Target, the uncharacterized lipoprotein YsaB from Escherichia coli O157:H7: CSTPSPVQKAQRVKVDPLRSLNMEALCKDQAAKRYNTGEQKIDVTAFEQFQGSYEMRGYTFRKEQFVCSFDADGHFLHLSMR

Starting antibody Fv, with VH and VL each numbered sequentially: VH: QVQLQESGPGLVKPSETLSLTCTVSGFISSTPNYHWVRQAPGKGLEWLGVINNSGTPVYNTPFTSRLTISVDTSKNQFSLKLSSVTAADTAVYYCARSKNLAFEHWGQGTLVTVSS VL: EIVLTQSPDFQSVTPKEKVTITCRASQSVNDDLHWYQQKPDQSPKLLIKHVSTLQSGIPSRFSGSGSGTDFTLTINSLEAEDAATYYCQQSNGNPITFGQGTKLEIK

Predicted complex (target, then binder):
């Protein structure tokens, strides 16, 4: 399983592929619900890891940008519309 | 309602490849992650690995060299291949679908016996 | 690998009694702990997810509690249909692991 590159300025920690796979699913689900669309219409384009958190960035098919935030254990915290 | 059904040969010879397919049907309301889990007769449950719709697999470490999980989204199927099997691979094989890594849906299971 | 140890391995119980099954993790799994019921010749069925959330369709006599390394499944008034083997499962670490199982029989 491939994982996104670690983020630049935080502590560089190898991301567990199982955790990464689950976070992507959680993020797509949240985005699909927030934008009232199907998960197949959601594209996750970036993944960044910080000390104590993770962020995933993506777009809907309508070019609506979002960021999903996760805690250090990969539990979903918040989706931010941008 | 999501349903999963395992299919494949129930008898496999030692050293050959065990091959199973899981067919997924019904309404799916969330992003799917699909797993294979097995249970040797009279024993507990053992997780083998997971795959997402993009075809990205994650394998339980002891199986990394022998296990291939793949997905065919056009057929709503995902598959298991386990090479170089021995009697230790005799088990009931389940496919399962998770939400946030809790296994909410399971197939009925298929017994695969490894015997000469 | 995170090892889940269940207690007891086996318990023979009387209907209508309260049953408690424990699951201890070899390291913290936070709240990523789930419980399954498996009857003979059937696939596992999810009962409780994330420690204490009851899965849809599961009777309210089932409940879960705990955190970190120590978790409990409780059946508050045992029914004859609850005779089964119960497993805990963690999803905090890779690989996903299950407890060894607890078999409940009805007297």
């Amino acid at each position: 399983c491939s994982t996104p590159s670690p983020v630049q300025k935080a502590q560089r920690v190898k991301v567990d592929p199982l955790r990464s796979l689950n976070m992507e699913a959680l993020c797509k689900d949240q985005a699909a619900k927030r934008y009232n669309t199907g998960e197949q219409k959601i594209d996750v384009t970036a993944f960044e890891q910080f000390q104590g958190s993770y962020e995933m960035r993506g777009y809907t098919f309508r070019k609506e940008q979002f960021v999903c935030s996760f805690d250090a254990d990969g539990h979903f915290l918040h989706l931010s519309m941008r | 309602q999501v349903q999963l059904q395992e299919s494949g040969p129930g008898l496999v010879k030692p050293s050959e490849t065990l091959s199973l397919t899981c067919t997924v049907s019904g309404f799916i309301s969330s992003t799917p992650n699909y797993h294979w889990v097995r249970q040797a007769p009279g024993k507990g449950l053992e997780w083998l690995g997971v795959i997402n719709n993009s075809g990205t697999p994650v394998y339980n470490t002891p199986f990394t060299s022998r296990l291939t999980i793949s997905v065919d989204t056009s057929k709503n199927q995902f598959s298991l291949k386990l090479s170089s099997v021995t009697a230790a691979d005799t088990a009931v094989y389940y496919c399962a679908r998770s939400k946030n890594l809790a296994f909410e849906h399971w197939g009925q299971g298929t017994l695969v016996t490894v015997s000469s | 690998e995170i090892v889940l140890t269940q207690s007891p391995d086996f318990q023979s119980v009387t209907p209508k009694e309260k049953v408690t099954i424990t699951c201890r993790a070899s390291q913290s799994v936070n709240d990523d702990l789930h419980w399954y019921q498996q009857k003979p010749d059937q696939s596992p069925k999810l009962l409780i997810k994330h420690v204490s959330t009851l899965q849809s369709g599961i009777p309210s006599r089932f409940s879960g509690s705990g955190s970190g390394t120590d978790f409990t499944l409780t059946i508050n008034s045992l029914e004859a249909e609850d005779a089964a083997t119960y497993y805990c499962q963690q999803s905090n670490g890779n690989p996903i692991t299950f407890g060894q199982g607890t078999k409940l029989e009805i007297k």

Nothing here was measured; all structures and outcomes are computed predictions.

## Mutant 1: VH N33L and T56I, VL N30I and N94S

The first mutant combined VH N33L and T56I with VL N30I and N94S, and ranked about level with the starting design, which remained the incumbent. In CDR-H1, VH N33 had touched only target L21, whereas leucine also reached N22 and A25 on the same helical stretch. VH I56 made firmer contact with target L21 than threonine had.

However, VL I30 could only rest against target D73, where asparagine had formed a hydrogen bond. VL S94 held target D16 through its backbone, and VH W47 and V58 lost contact with target L18. The gains and losses may have cancelled.

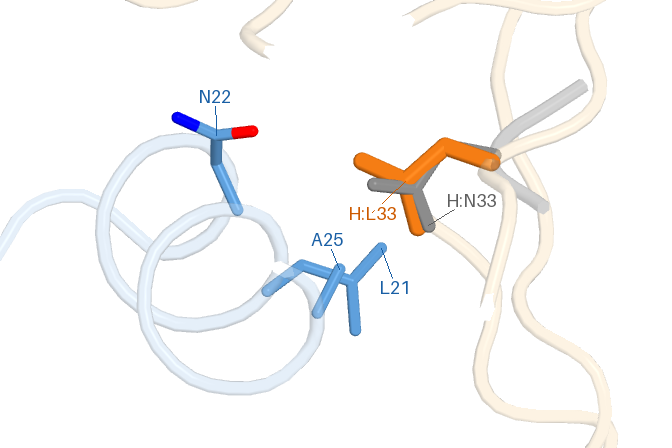
VH N33L beside target L21, N22 and A25, with the old side chain in gray, the new one in orange and target residues in blue. These views use one predicted model apiece and draw its polar contacts as dashes; a bond that most other predictions lack is treated as absent in the text.

## Mutant 2: VH T56I, VL N30I, N92G and N94S

VH T56I together with VL N30I, N92G and N94S was expected to reduce affinity. VL G92 kept the backbone hydrogen bond to target R19, which needs no side chain. The bonds from VL 30 to target D73 and from VL 94 to target D16 both disappeared, and VH I56 lay against target V7 instead of L21. Lost polar contacts and thinner packing around target L18 and L21 could explain the drop, though no single edit could be blamed.

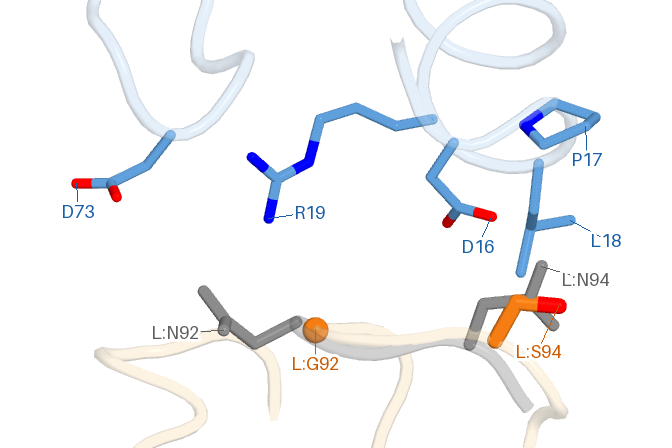
VL N94S and N92G with target D16, P17, L18, R19 and D73.

## Mutant 3: VL D32Y and N94S

The predicted effect of VL D32Y with N94S was neutral. In CDR-L1, VL D32 had hydrogen-bonded to target H75. Tyrosine bonded to the backbone of target D73 instead, while neighboring VL D31 took over the bond to the histidine. In CDR-L3, VL S94 made a backbone bond to target D16 but lacked the asparagine's packing against D16 and L18. The interface seemed to have exchanged partners for little net benefit.

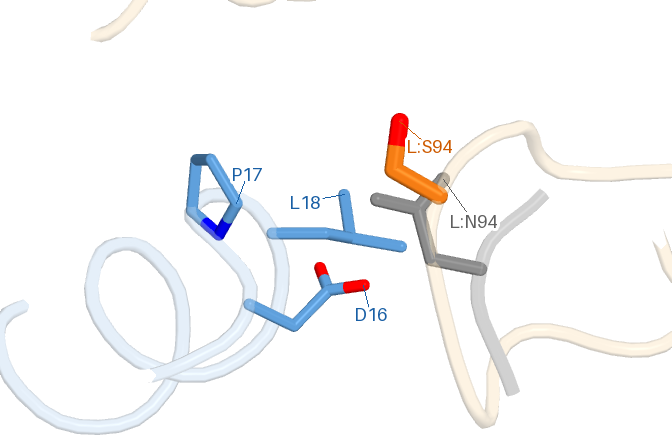
VL N94S near target D16, P17 and L18.

## Mutant 4: VH N33L and N53D, VL Q55H and N94S

Combining VH N33L and N53D with VL Q55H and N94S left the ranking essentially unchanged. VH L33 again spanned target L21, N22 and A25. VH D53 only grazed target K28 and Q40, and VL 55 had no stable target contact before or after. As in mutant 3, VL S94 gave up packing on target D16 and L18, which may have offset any benefit from the leucine.

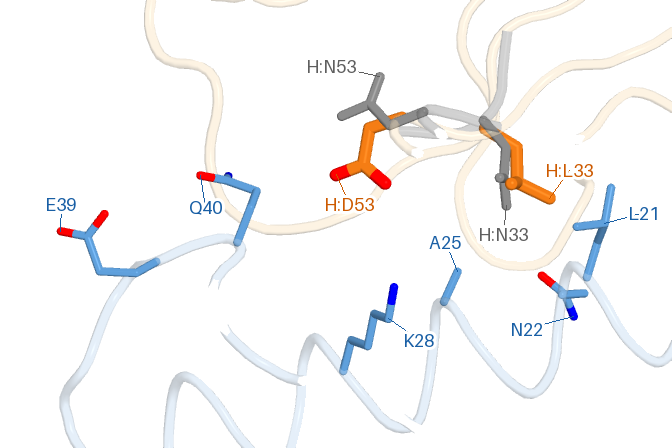
VH N33L and N53D with target L21, N22, A25, K28, E39 and Q40.

## Mutant 5: VH N33M

On its own, VH N33M was expected neither to help nor to hurt. Like leucine, methionine extended the contact from target L21 to N22 and A25. Meanwhile, VH V50 came away from target L21, and VH V58 from target L18. Wider coverage at this position was apparently not enough when nearby packing loosened.

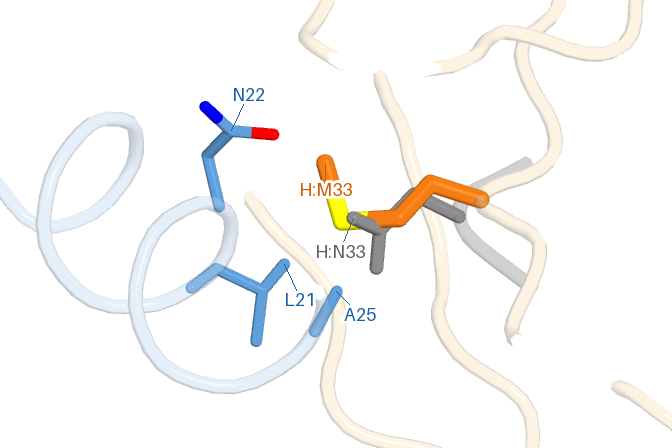
VH N33M against target L21, N22 and A25.

## Mutant 6: VH N33W and T56W, VL N92Q and N94Y

The mutant carrying VH N33W and T56W with VL N92Q and N94Y ranked far lower than the incumbent. The original residues had sat by target D16, L18, R19 and L21. The new complex could not be placed with confidence, so its contacts offered no explanation. Three large aromatic side chains may simply have crowded this small patch.

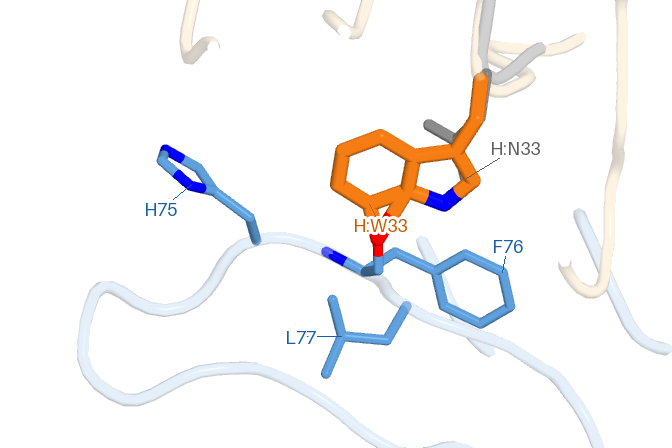
VH N33W, with the old binder overlaid on the new pose and target H75, F76 and L77 drawn.

## Mutant 7: VH N100M

The single edit VH N100M was expected to reduce affinity sharply. This CDR-H3 asparagine had hydrogen-bonded to target N22 and leaned on L26. Methionine still touched target N22 but kept neither of those interactions, and packing on target L18 and L21 thinned elsewhere. A short amide can both donate and accept hydrogen bonds, which probably suited this site much better than a longer, nonpolar chain.

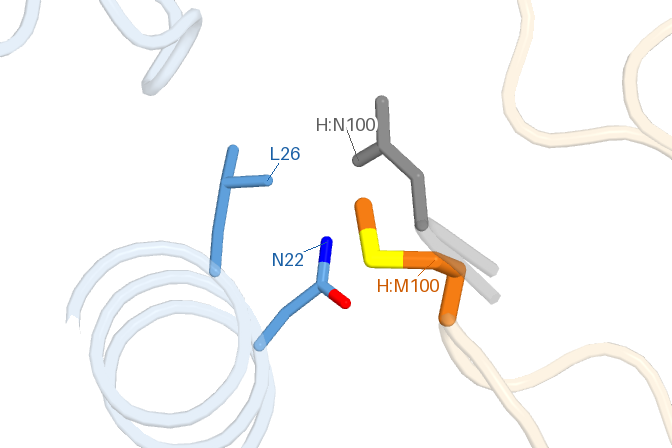
VH N100M with target N22 and L26.

## Mutant 8: VH N33L, VL N30T

Pairing VH N33L with VL N30T was expected to enhance affinity, and both edits were carried forward in a new incumbent. VH L33 covered target L21, N22 and A25, and VH T56 settled against L21. VL T30 replaced the hydrogen bond to target D73 with simple packing.

Unlike the earlier mutants containing VH L33, this one lost no contacts elsewhere. A plausible reading is that extra hydrophobic cover on the helix paid off when the grip on target L18 survived, although neither edit was tested alone.

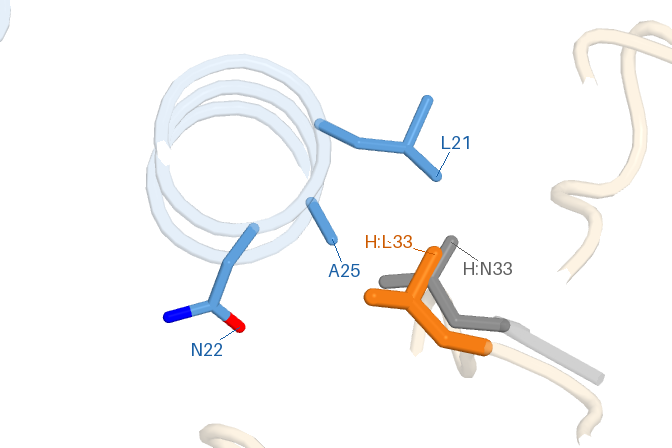
VH N33L alongside target L21, N22 and A25.

## Mutant 9: VH S54K, VL N92G

Adding VH S54K and VL N92G produced a near tie by the score, and neither was kept. In CDR-H2, VH S54 had only brushed target K28. Lysine formed salt bridges with target E24 and D43, but also brought its positive charge close to K28. VL G92 preserved the backbone bond to target R19. Charge repulsion and lost packing on target A25 and L21 may have consumed what the salt bridges offered.

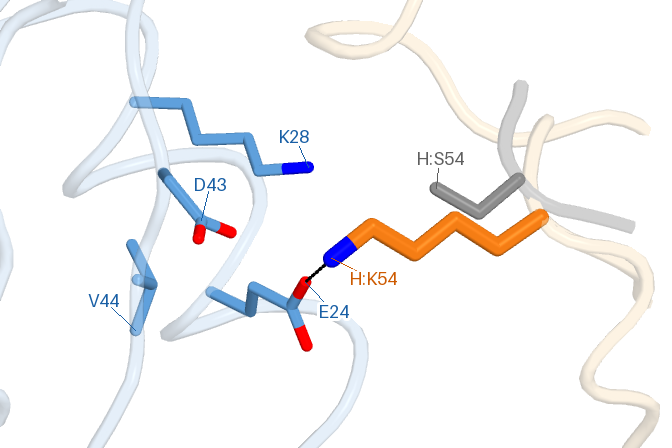
VH S54K among target E24, K28, D43 and V44.

## Mutant 10: VL D32W

VL D32W ranked about the same as the incumbent. Tryptophan gave up the aspartate's hydrogen bond to target H75, bonded to the backbone of D73, and laid its ring against G74 and H75. VL D31 picked up the bond to the histidine, while VH V58 lost target L18. There was evidently room for a large ring, but no clear reward.

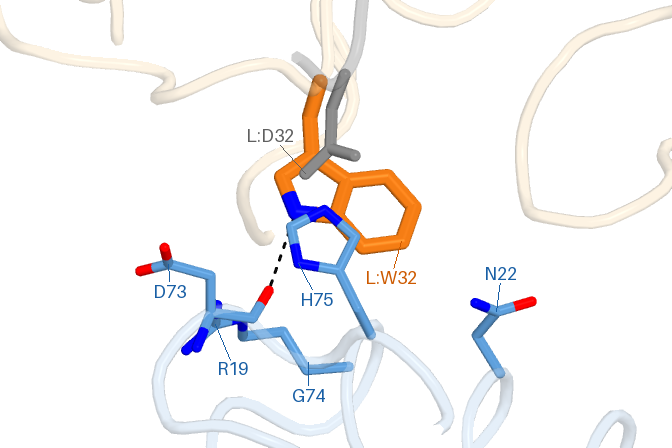
VL D32W with target R19, N22, D73, G74 and H75.

## Mutant 11: VH V50M and N53W, VL D32V and N92W

For VH V50M and N53W with VL D32V and N92W, the predicted effect was negative. VH M50 reached target L18 as well as L21, but VH W53 found no steady partner. VL V32 lost hold of target H75, and VL W92 rested on target R19 and D73 without the former backbone bond to R19. Trading hydrogen bonds for nonpolar side chains probably suited this charged region poorly, though the four effects could not be separated.

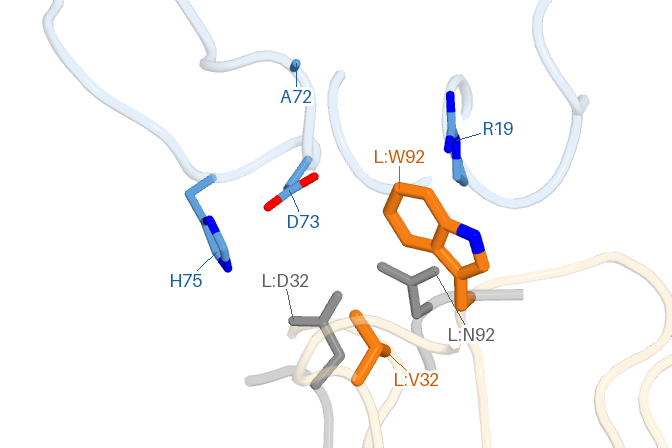
VL N92W and D32V near target R19, A72, D73 and H75.

## Mutant 12: VL T30L

VL T30L was expected to make little difference. Leucine sat against target D73 just as threonine had. Elsewhere, CDR-H1 gained hydrogen bonds to target D29 and E39, while some packing on A25 and H75 was lost. A larger hydrophobic group presumably had little to gain beside an aspartate.

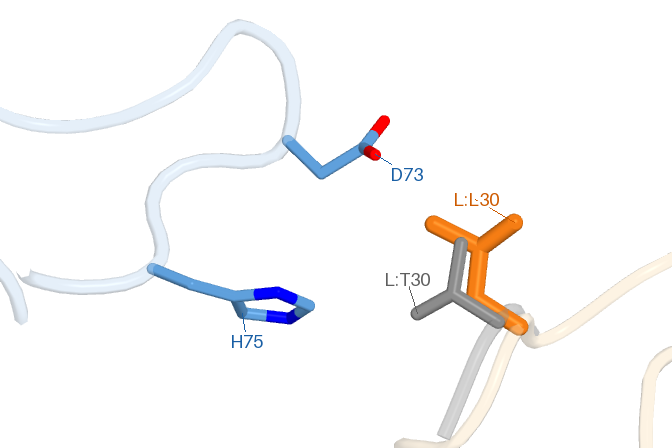
VL T30L beside target D73 and H75.

## Mutant 13: VL D32R

VL D32R was slightly superior by the score and became part of the incumbent. Where aspartate had bonded to target H75, arginine hydrogen-bonded to the backbone of D73 and G74 while still lying against H75. VL D31 supplied the bond to the histidine, and VL N92 gained another bond to target R19.

Arginine's long side chain ends in several hydrogen-bond donors, a good match for backbone carbonyls in a loop. Its closeness to the positive target R19 may have kept the gain small.

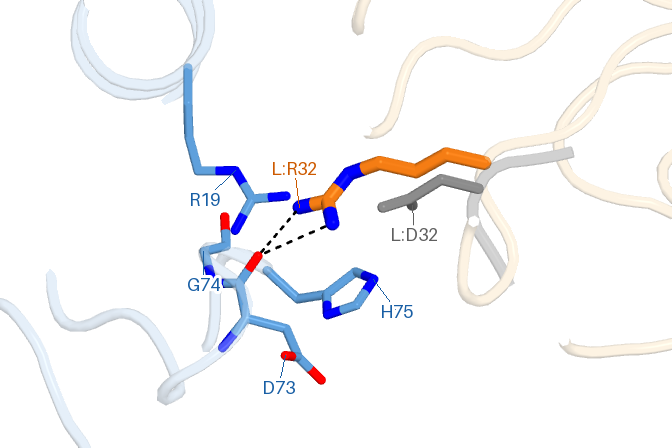
VL D32R with target R19, D73, G74 and H75.

## Mutant 14: VH P32R and S54K, VL N92G and N94S

With VH P32R and S54K plus VL N92G and N94S, the design ranked slightly higher, and all four edits were carried forward. VH P32 had made no lasting contact, whereas arginine formed a salt bridge with target D29. VH K54 paired with target E24, again close to K28, and CDR-H1 gained contacts with target E39.

In exchange, VL G92 and S94 lost the hydrogen bonds to target R19 and D16, and packing on target A25 fell away. Since VH S54K with VL N92G had been neutral in mutant 9, the bridge to target D29 is a tempting explanation, but no mutant isolated it.

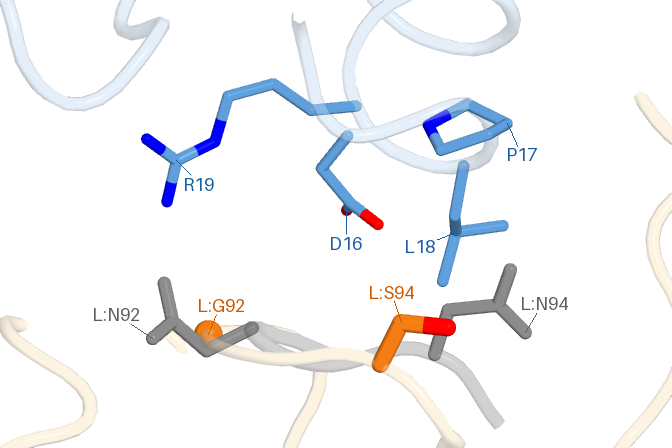
VL N94S and N92G beside target D16, P17, L18 and R19.

## Mutant 15: VL R32W and V51A

VL R32W with V51A had no appreciable predicted effect, so the incumbent stayed. Tryptophan kept the bond to the backbone of target D73 and the contact with H75, but only packed against G74, where arginine had bonded. Relief of the repulsion with target R19 may have balanced that loss. VL 51 had no stable target contact as either valine or alanine.

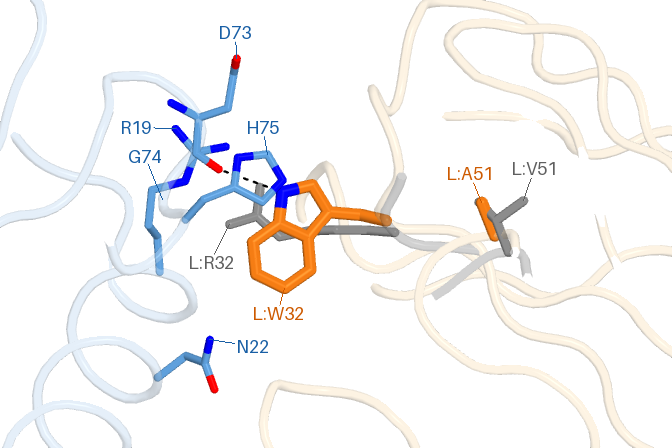
VL R32W and V51A with target R19, N22, D73, G74 and H75.

## The best design and what YsaB wants

Mutant 14 was the best overall, ranking far higher than the start with a confidently predicted interface. It carried VH P32R, N33L and S54K, and VL N30T, D32R, N92G and N94S.

Final sequence: VH: QVQLQESGPGLVKPSETLSLTCTVSGFISSTRLYHWVRQAPGKGLEWLGVINNKGTPVYNTPFTSRLTISVDTSKNQFSLKLSSVTAADTAVYYCARSKNLAFEHWGQGTLVTVSS VL: EIVLTQSPDFQSVTPKEKVTITCRASQSVTDRLHWYQQKPDQSPKLLIKHVSTLQSGIPSRFSGSGSGTDFTLTINSLEAEDAATYYCQQSGGSPITFGQGTKLEIK

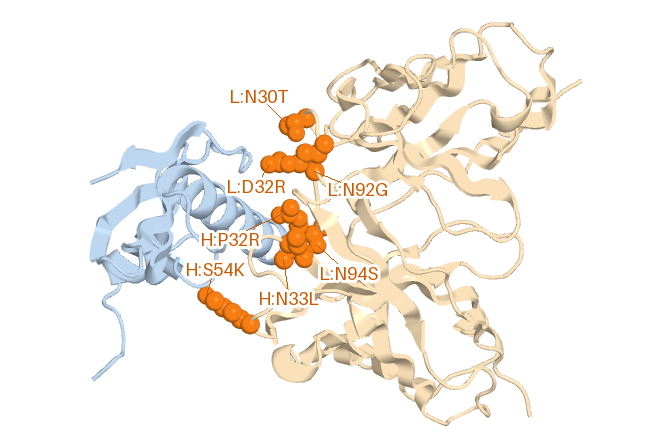
The whole final complex, with the target in pale blue, the binder in pale orange and side chains that differ from the start as orange spheres.

The predictions favored a largely hydrophobic center over target L18 and L21, supplied by VH L33, V58 and L101 and VL I96, with support from VH N52 and T56. Beside it, they strongly preferred asparagine to methionine at VH 100, where the amide bonded to target N22.

Around that center, they leaned modestly toward long, positive side chains. Arginine at VL 32 reached the backbone of target D73 and G74, while VH R32 and K54, kept as part of a group of edits, paired with target D29 and E24. Threonine sufficed at VL 30, and small residues were tolerated at VL 92 and 94 in the final combination.

The predictions argued against giving up the hydrogen bond to target N22, introducing several bulky aromatics at once, and shedding polar contacts around target D16, R19 and D73 to H75 without gaining enough in return.